# Editing a minibinder against mannose-6-phosphate isomerase

The target is a Bullifex protein annotated as mannose-6-phosphate isomerase, possibly just one domain of it.

Target sequence: MVVDELKNIQKYEAILPALKDYKSYLYSECEDMNAFHSDSKKSTLIISKEGSCKLATTWREVKNSRDTTAVIILKEGEFALFLPGEKYLTKNCGKTIKFVLE

Starting 64-residue minibinder: LSSAKYLRYLERRFKKKGYRVIREDVGGVIYLNVYRNNKLVAVFAYDKKEGEMRMNIYDKSILD

Predicted complex (target, then binder):
Amino acid sequence: MVVDELKNIQKYEAILPALKDYKSYLYSECEDMNAFHSDSKKSTLIISKEGSCKLATTWREVKNSRDTTAVIILKEGEFALFLPGEKYLTKNCGKTIKFVLE
Amino acid sequence: LSSAKYLRYLERRFKKKGYRVIREDVGGVIYLNVYRNNKLVAVFAYDKKEGEMRMNIYDKSILD
Repeated sequence: MVVDELKNIQKYEAILPALKDYKSYLYSECEDMNAFHSDSKKSTLIISKEGSCKLATTWREVKNSRDTTAVIILKEGEFALFLPGEKYLTKNCGKTIKFVLE
Repeated sequence: LSSAKYLRYLERRFKKKGYRVIREDVGGVIYLNVYRNNKLVAVFAYDKKEGEMRMNIYDKSILD
């Protein structure tokens, strides 16, 4: 999971070229989720347009086979980027848009 | 997006930009360790077992 200000998003095209045209991809407004979701093949871009959004991600530590969870507040004007297979959950979001990238 | 193709893209990109890139396979996780001046500046990982990609950027200058 990567988080930065939306004004910096073009810099990330260097590592994920699909970000150049992210607005052309399928999008939806974020809702409260009851379970973690991931996309096995596509990256997910989440943008907080207005207000904030509570984001969680979870992964399994290889060393000890334990699940770890991180929780952040995605601020207005920030984005979060999830690579293929990364798990995410949104709650208590203001106006927040999700793009599914190639 | 093939995870192998993506890691190969990143490796080629960073090497072309003058970074040292060290590939490791540890416990079924493929790591690309990116160095500038012998300092680790980013890690890209693919966990084959979990089917999960991750990135850690320690120095955002790699985005320039």

The site spans the target's first strand (V2–D4), a helical stretch (K11–P17), the W59–V62 region and the L83–K87 segment. All structures and binding effects here are computed, not measured. Each design is compared with the incumbent, the best so far. Residues belong to the binder unless marked as the target's.

## 1. L10F

Helix residue L10 rests against target I15. Is L10F predicted to enhance affinity, reduce it or be neutral?

Reduce it, sharply. No reliable complex emerges, perhaps because the rigid ring fits poorly beside target I15.

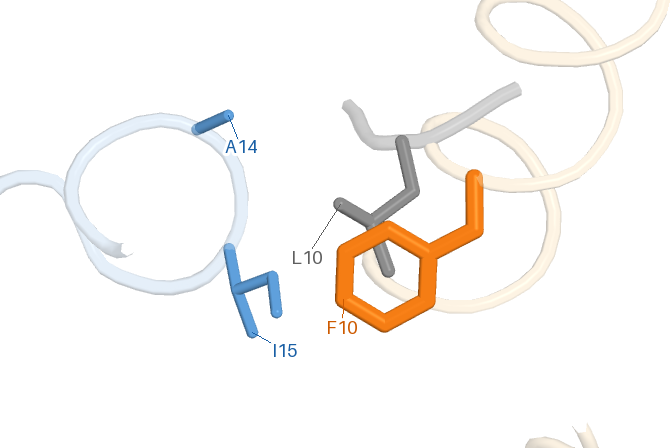
L10F near target A14 and I15, with the old side chain gray, the new one orange and target residues blue. These views use one predicted model apiece and draw its polar contacts as dashes; the text follows the consensus of the predictions, so the two can differ.

## 2. M53K

Strand residue M53 touches target L83 and makes a backbone hydrogen bond with target P84. Does M53K improve or worsen predicted binding?

Worsens it. Lysine keeps both interactions, but Y9 loses target P17 and F14 loses target I15. A charge probably suits this nonpolar patch poorly.

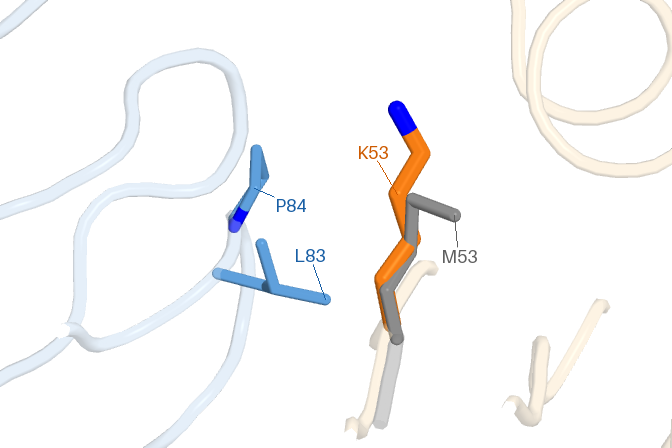
M53K beside target L83 and P84.

## 3. Y9F+R54K+M55P

Y9 contacts target A14 and P17, R54 target W59, and M55 target V2, I15 and L83. What impact is expected from Y9F+R54K+M55P?

Negative, most likely. F9 loses the hydrogen bond to target A14, K54 keeps target W59, and P55 meets target L83 and E86. No single edit can be blamed.

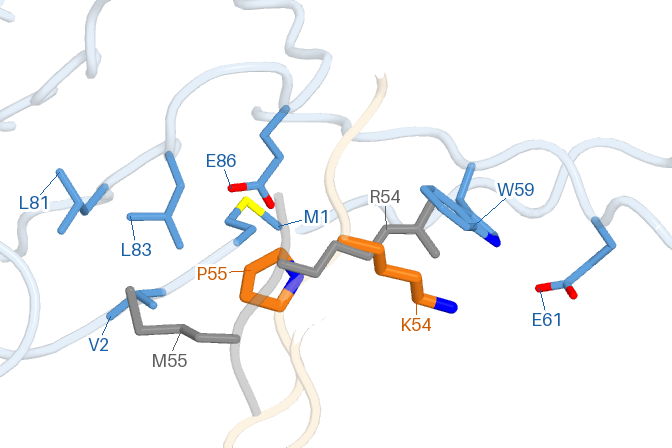
M55P and R54K near target V2, W59, L83 and E86.

## 4. G27N+M53K+K60L

G27 grazes target V62, M53 adjoins target L83 and P84, and K60 forms a salt bridge with target D4. How would you classify the predicted effect of G27N+M53K+K60L?

Strongly affinity-reducing, with no dependable placement. Removing the salt bridge may compound the cost of M53K.

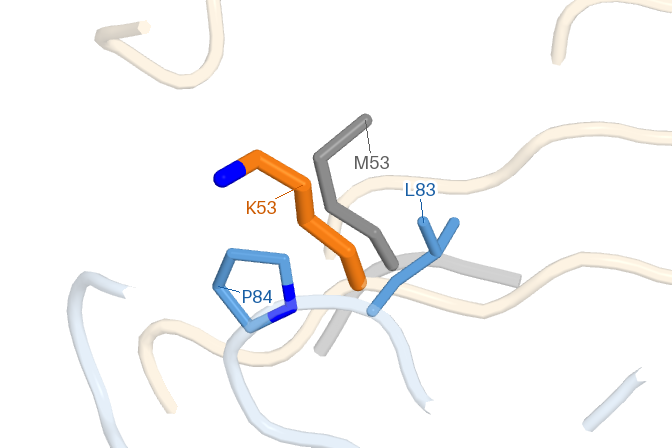
M53K near target L83 and P84.

## 5. M53F

M53 lies along target L83 and P84. Can you tell me whether M53F improves or worsens modelled binding?

Neither; it looks neutral, so the incumbent stays. The ring touches both residues and the backbone bond survives, suggesting room for a larger nonpolar group.

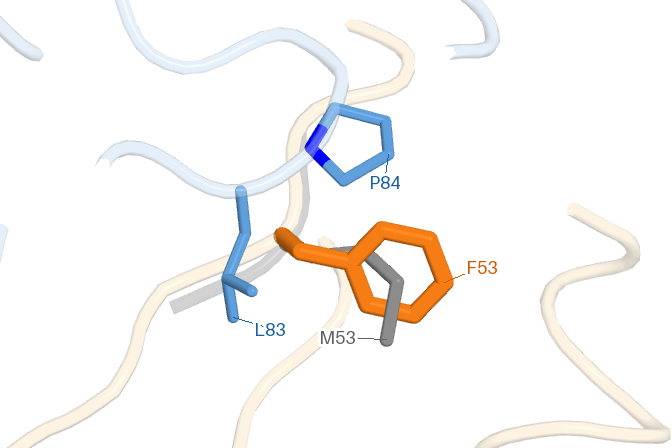
M53F beside target L83 and P84.

## 6. L10M+I57F+L63E

L10 meets target I15, I57 brushes target Y12 and I15, and L63 touches target K11, Y12 and I15. How would you describe the predicted impact of L10M+I57F+L63E?

Very negative. The binder cannot be placed with confidence. Added bulk or charge around target I15 could be responsible.

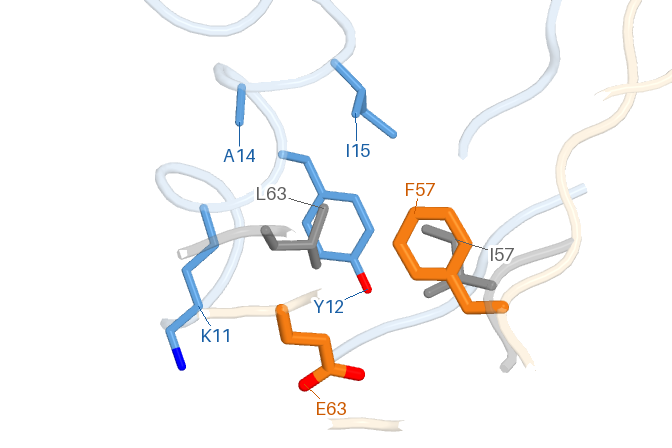
L63E and I57F, laid onto the earlier pose, near target K11, Y12 and I15.

## 7. F44Y+M55K

F44 and M55 both touch target I15, and M55 also reaches target V2 and L83. Is F44Y+M55K expected to enhance affinity, reduce it or be neutral?

Reduce it greatly, leaving the binding mode uncertain. Burying a hydroxyl and a charge among nonpolar side chains is probably costly.

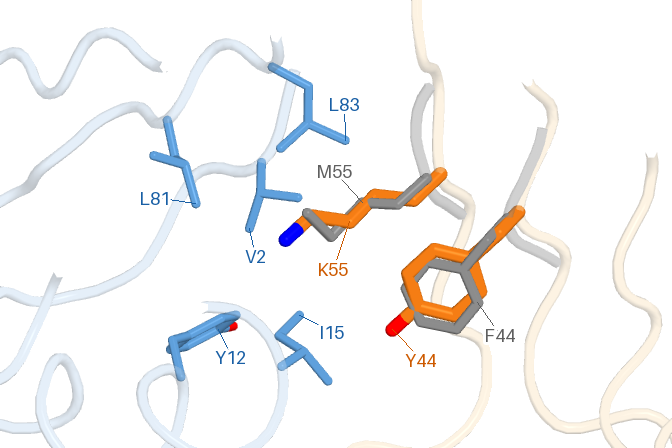
M55K and F44Y, laid onto the earlier pose, near target V2, I15 and L83.

## 8. Y6D+L10W+M53Y

Y6 hydrogen-bonds to target I15's backbone, L10 touches that residue, and M53 adjoins target L83 and P84. Does Y6D+L10W+M53Y help or hurt predicted binding?

Hurts it. D6 has no lasting contact, W10 covers target A14 and I15, and Y53 keeps methionine's interactions. The binder shifts, possibly to accommodate tryptophan, and Y9 and R13 lose their hydrogen bonds to target A14.

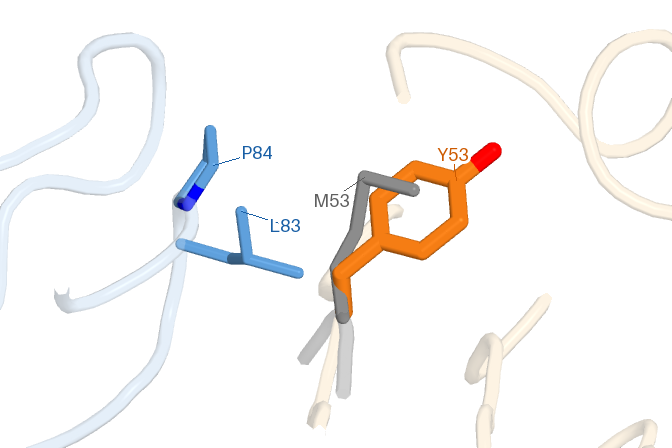
M53Y beside target L83 and P84.

## 9. L10F+D47L+M55Y

L10 touches target I15, D47 skims target V62, and M55 contacts target V2, I15 and L83. What is the computed impact of L10F+D47L+M55Y?

Strongly negative, with no trustworthy complex. L10F did this alone, so little can be learned about the other edits.

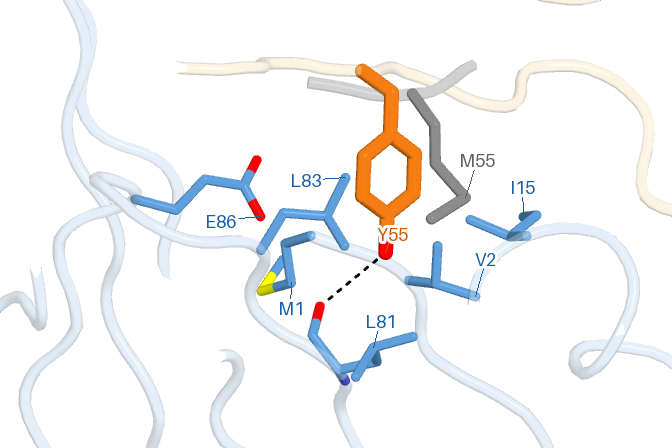
M55Y near target V2, I15 and L83.

## 10. E52D+M55L

E52 lies against target G85 and E86, and M55 against target V2, I15 and L83. Where does E52D+M55L fall in predicted affinity?

It is affinity-reducing. D52 loses target E86, while L55 loses target I15 but gains a backbone bond with target M1. Shorter reach at either position may matter.

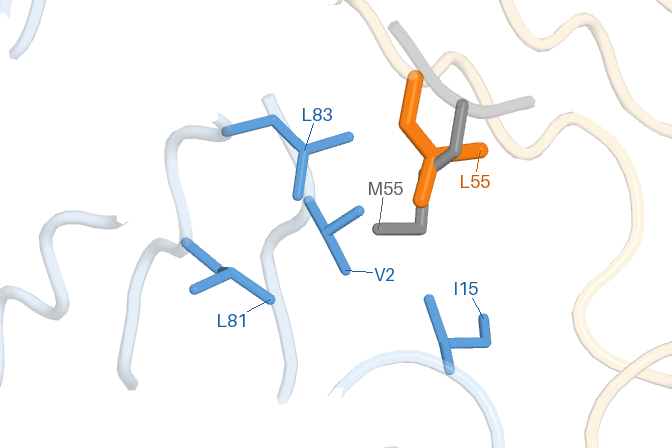
M55L near target V2, I15 and L83.

## 11. M53L+M55P

Both methionines touch target L83; M53 also bonds to target P84, and M55 reaches target V2 and I15. Does M53L+M55P improve or worsen predicted binding?

Improves it, and this becomes the incumbent. L53 keeps methionine's interactions, P55 touches target V2 and L83, and Y6 gains target L16 and P84. Less flexible nonpolar residues may steady the strand, though neither edit is tested alone.

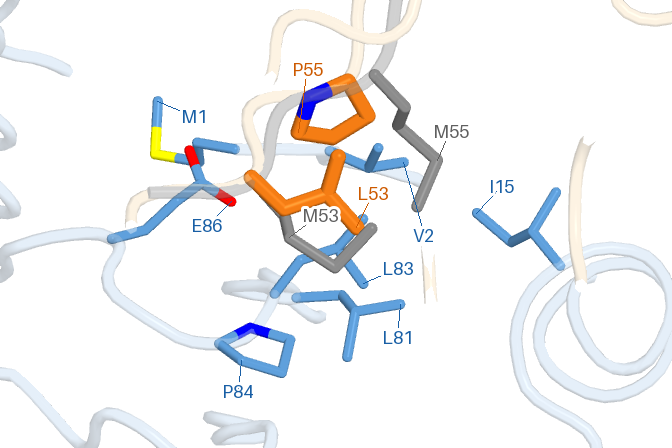
M55P and M53L near target V2, L83 and P84.

## 12. R54K

R54 now lies against target W59 and E86. What impact is R54K expected to have?

A large negative one. Lysine keeps target W59 but loses target E86, and S3's hydrogen bond to target P84 disappears. Arginine's reach may help in this setting, though the contacts hardly explain so large a drop.

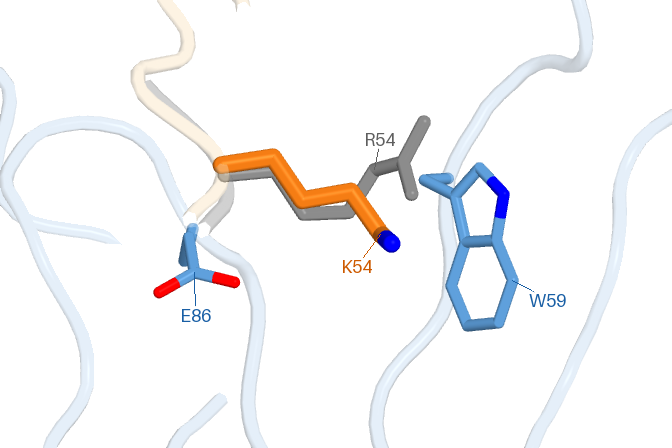
R54K beside target W59 and E86.

## 13. L10I

L10 still rests on target I15. How would you classify L10I by predicted affinity?

Affinity-enhancing, so it is carried forward. I10 keeps the contact, while Y9 gains target I15 and regains its hydrogen bond to target A14. Branching nearer the backbone may seat the helix better.

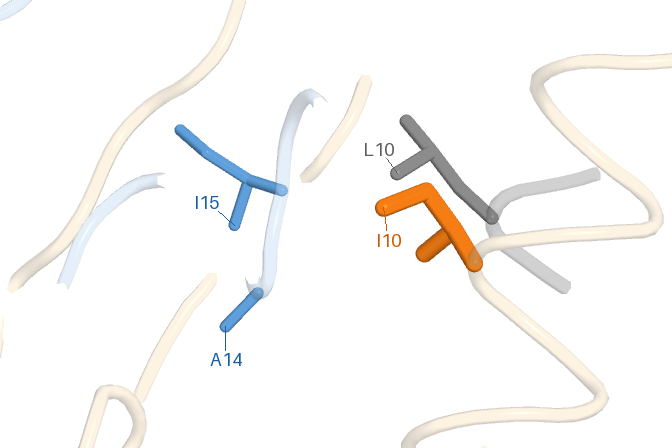
L10I beside target A14 and I15.

## 14. D47E+E52A+D64F

In the incumbent, D47, E52 and D64 form salt bridges with target R60, K87 and K11, respectively. Is D47E+E52A+D64F modelled to improve or worsen binding?

Worsen it, considerably. All these bridges vanish, even at E47, which keeps its charge. Lost charge pairing is the likely cause.

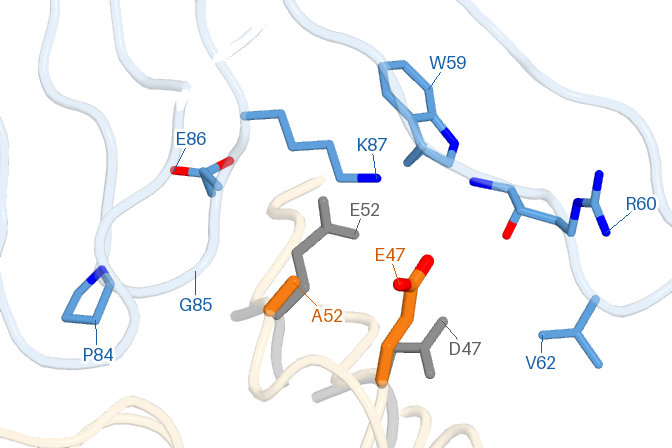
E52A and D47E near target R60, G85, E86 and K87.

## 15. Y9F

Y9 hydrogen-bonds to the backbone of target E13 and A14 and touches target I15 and P17. How would you describe the predicted impact of Y9F?

Negligible, most likely, and the edit is not kept. F9 lies against target A14, I15 and P17, suggesting that the ring matters more than the hydroxyl.

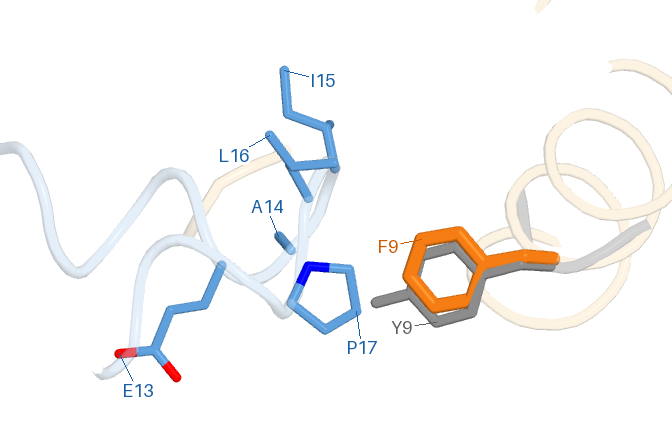
Y9F near target E13, A14, I15 and P17.

## 16. E52S

E52 touches target G85 and E86 and pairs with target K87. Is E52S expected to enhance affinity, reduce it or be neutral?

Reduce it. Serine retains only target G85, apparently lacking both the length and the charge to engage the rest.

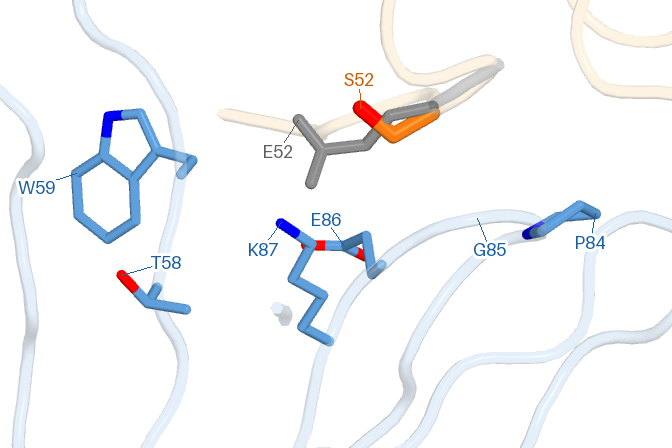
E52S near target G85, E86 and K87.

## 17. S3A+Y6L+R54K

S3 has no stable contact, Y6 engages target I15 and L83, and R54 touches target W59 and E86. Does S3A+Y6L+R54K improve or worsen computed binding?

Improves it, giving a new incumbent. A3 brushes target S40 and P84, L6 nestles against target L16, L83 and P84, and K54 keeps only target W59. Leucine's nonpolar fit may help, but credit cannot be divided. R54K alone hurt an earlier incumbent, so context may matter.

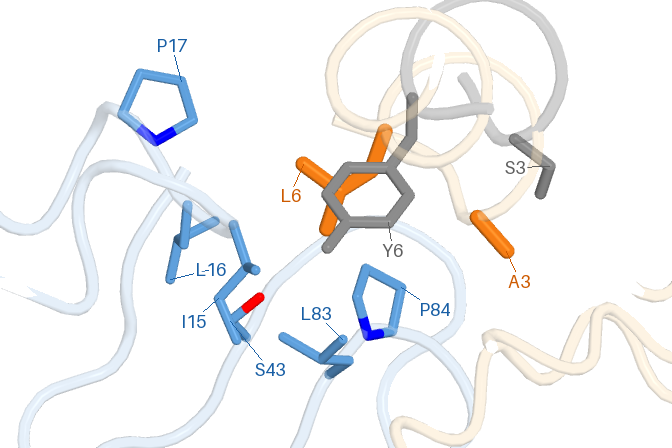
Y6L and S3A near target L16, L83 and P84.

## 18. L63Y

Loop residue L63 sits against target K11 and Y12. What is the predicted impact of L63Y?

Markedly negative. Tyrosine touches the same residues, so the contacts do not explain the drop.

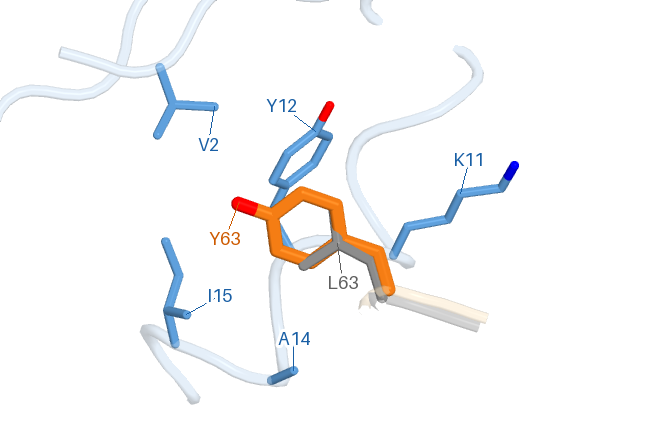
L63Y beside target K11 and Y12.

## 19. L53Y+L63Y

L53 adjoins target L83 and P84, and L63 target K11 and Y12. How would you classify the predicted effect of L53Y+L63Y?

Strongly affinity-reducing, with no convincing bound arrangement. L63Y was already costly alone, leaving the share of L53Y unclear.

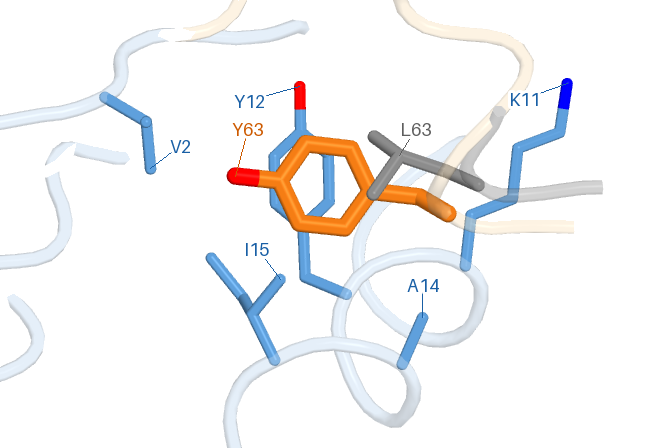
L63Y, laid onto the earlier pose, near target K11 and Y12.

## What does this target want from a binder?

Design 17 is the overall best, carrying S3A+Y6L+L10I+M53L+R54K+M55P. Its interface is confidently modelled, and it is predicted to bind far better than the starting design.

Final sequence: LSAAKLLRYIERRFKKKGYRVIREDVGGVIYLNVYRNNKLVAVFAYDKKEGELKPNIYDKSILD

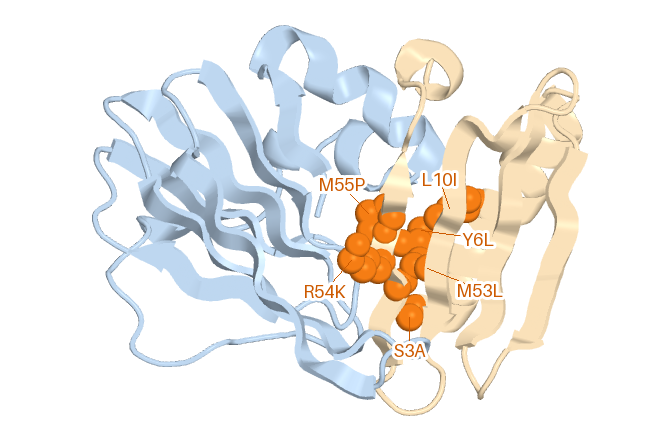
The final complex, with the target pale blue, the binder pale orange and side chains changed from the start as orange spheres.

The predictions favor nonpolar cover for target I15, supplied by I10, F14, F44 and an aromatic ring at position 9. Isoleucine outdoes leucine at position 10. Around target V2, L83 and P84, they favor the combination of L6, L53 and P55, with position 53 also making a backbone hydrogen bond.

At the edges, they favor glutamate at position 52 for target K87 and leucine at 63 for target K11 and Y12. The best design also pairs K60 with target D4 and D64 with target K11, and lays K54 against target W59, although lysine is not shown to beat arginine there.

The predictions argue against large rings at position 10, tyrosine at 63, shorter side chains at 52, and lysine at 53 or, less certainly, 55.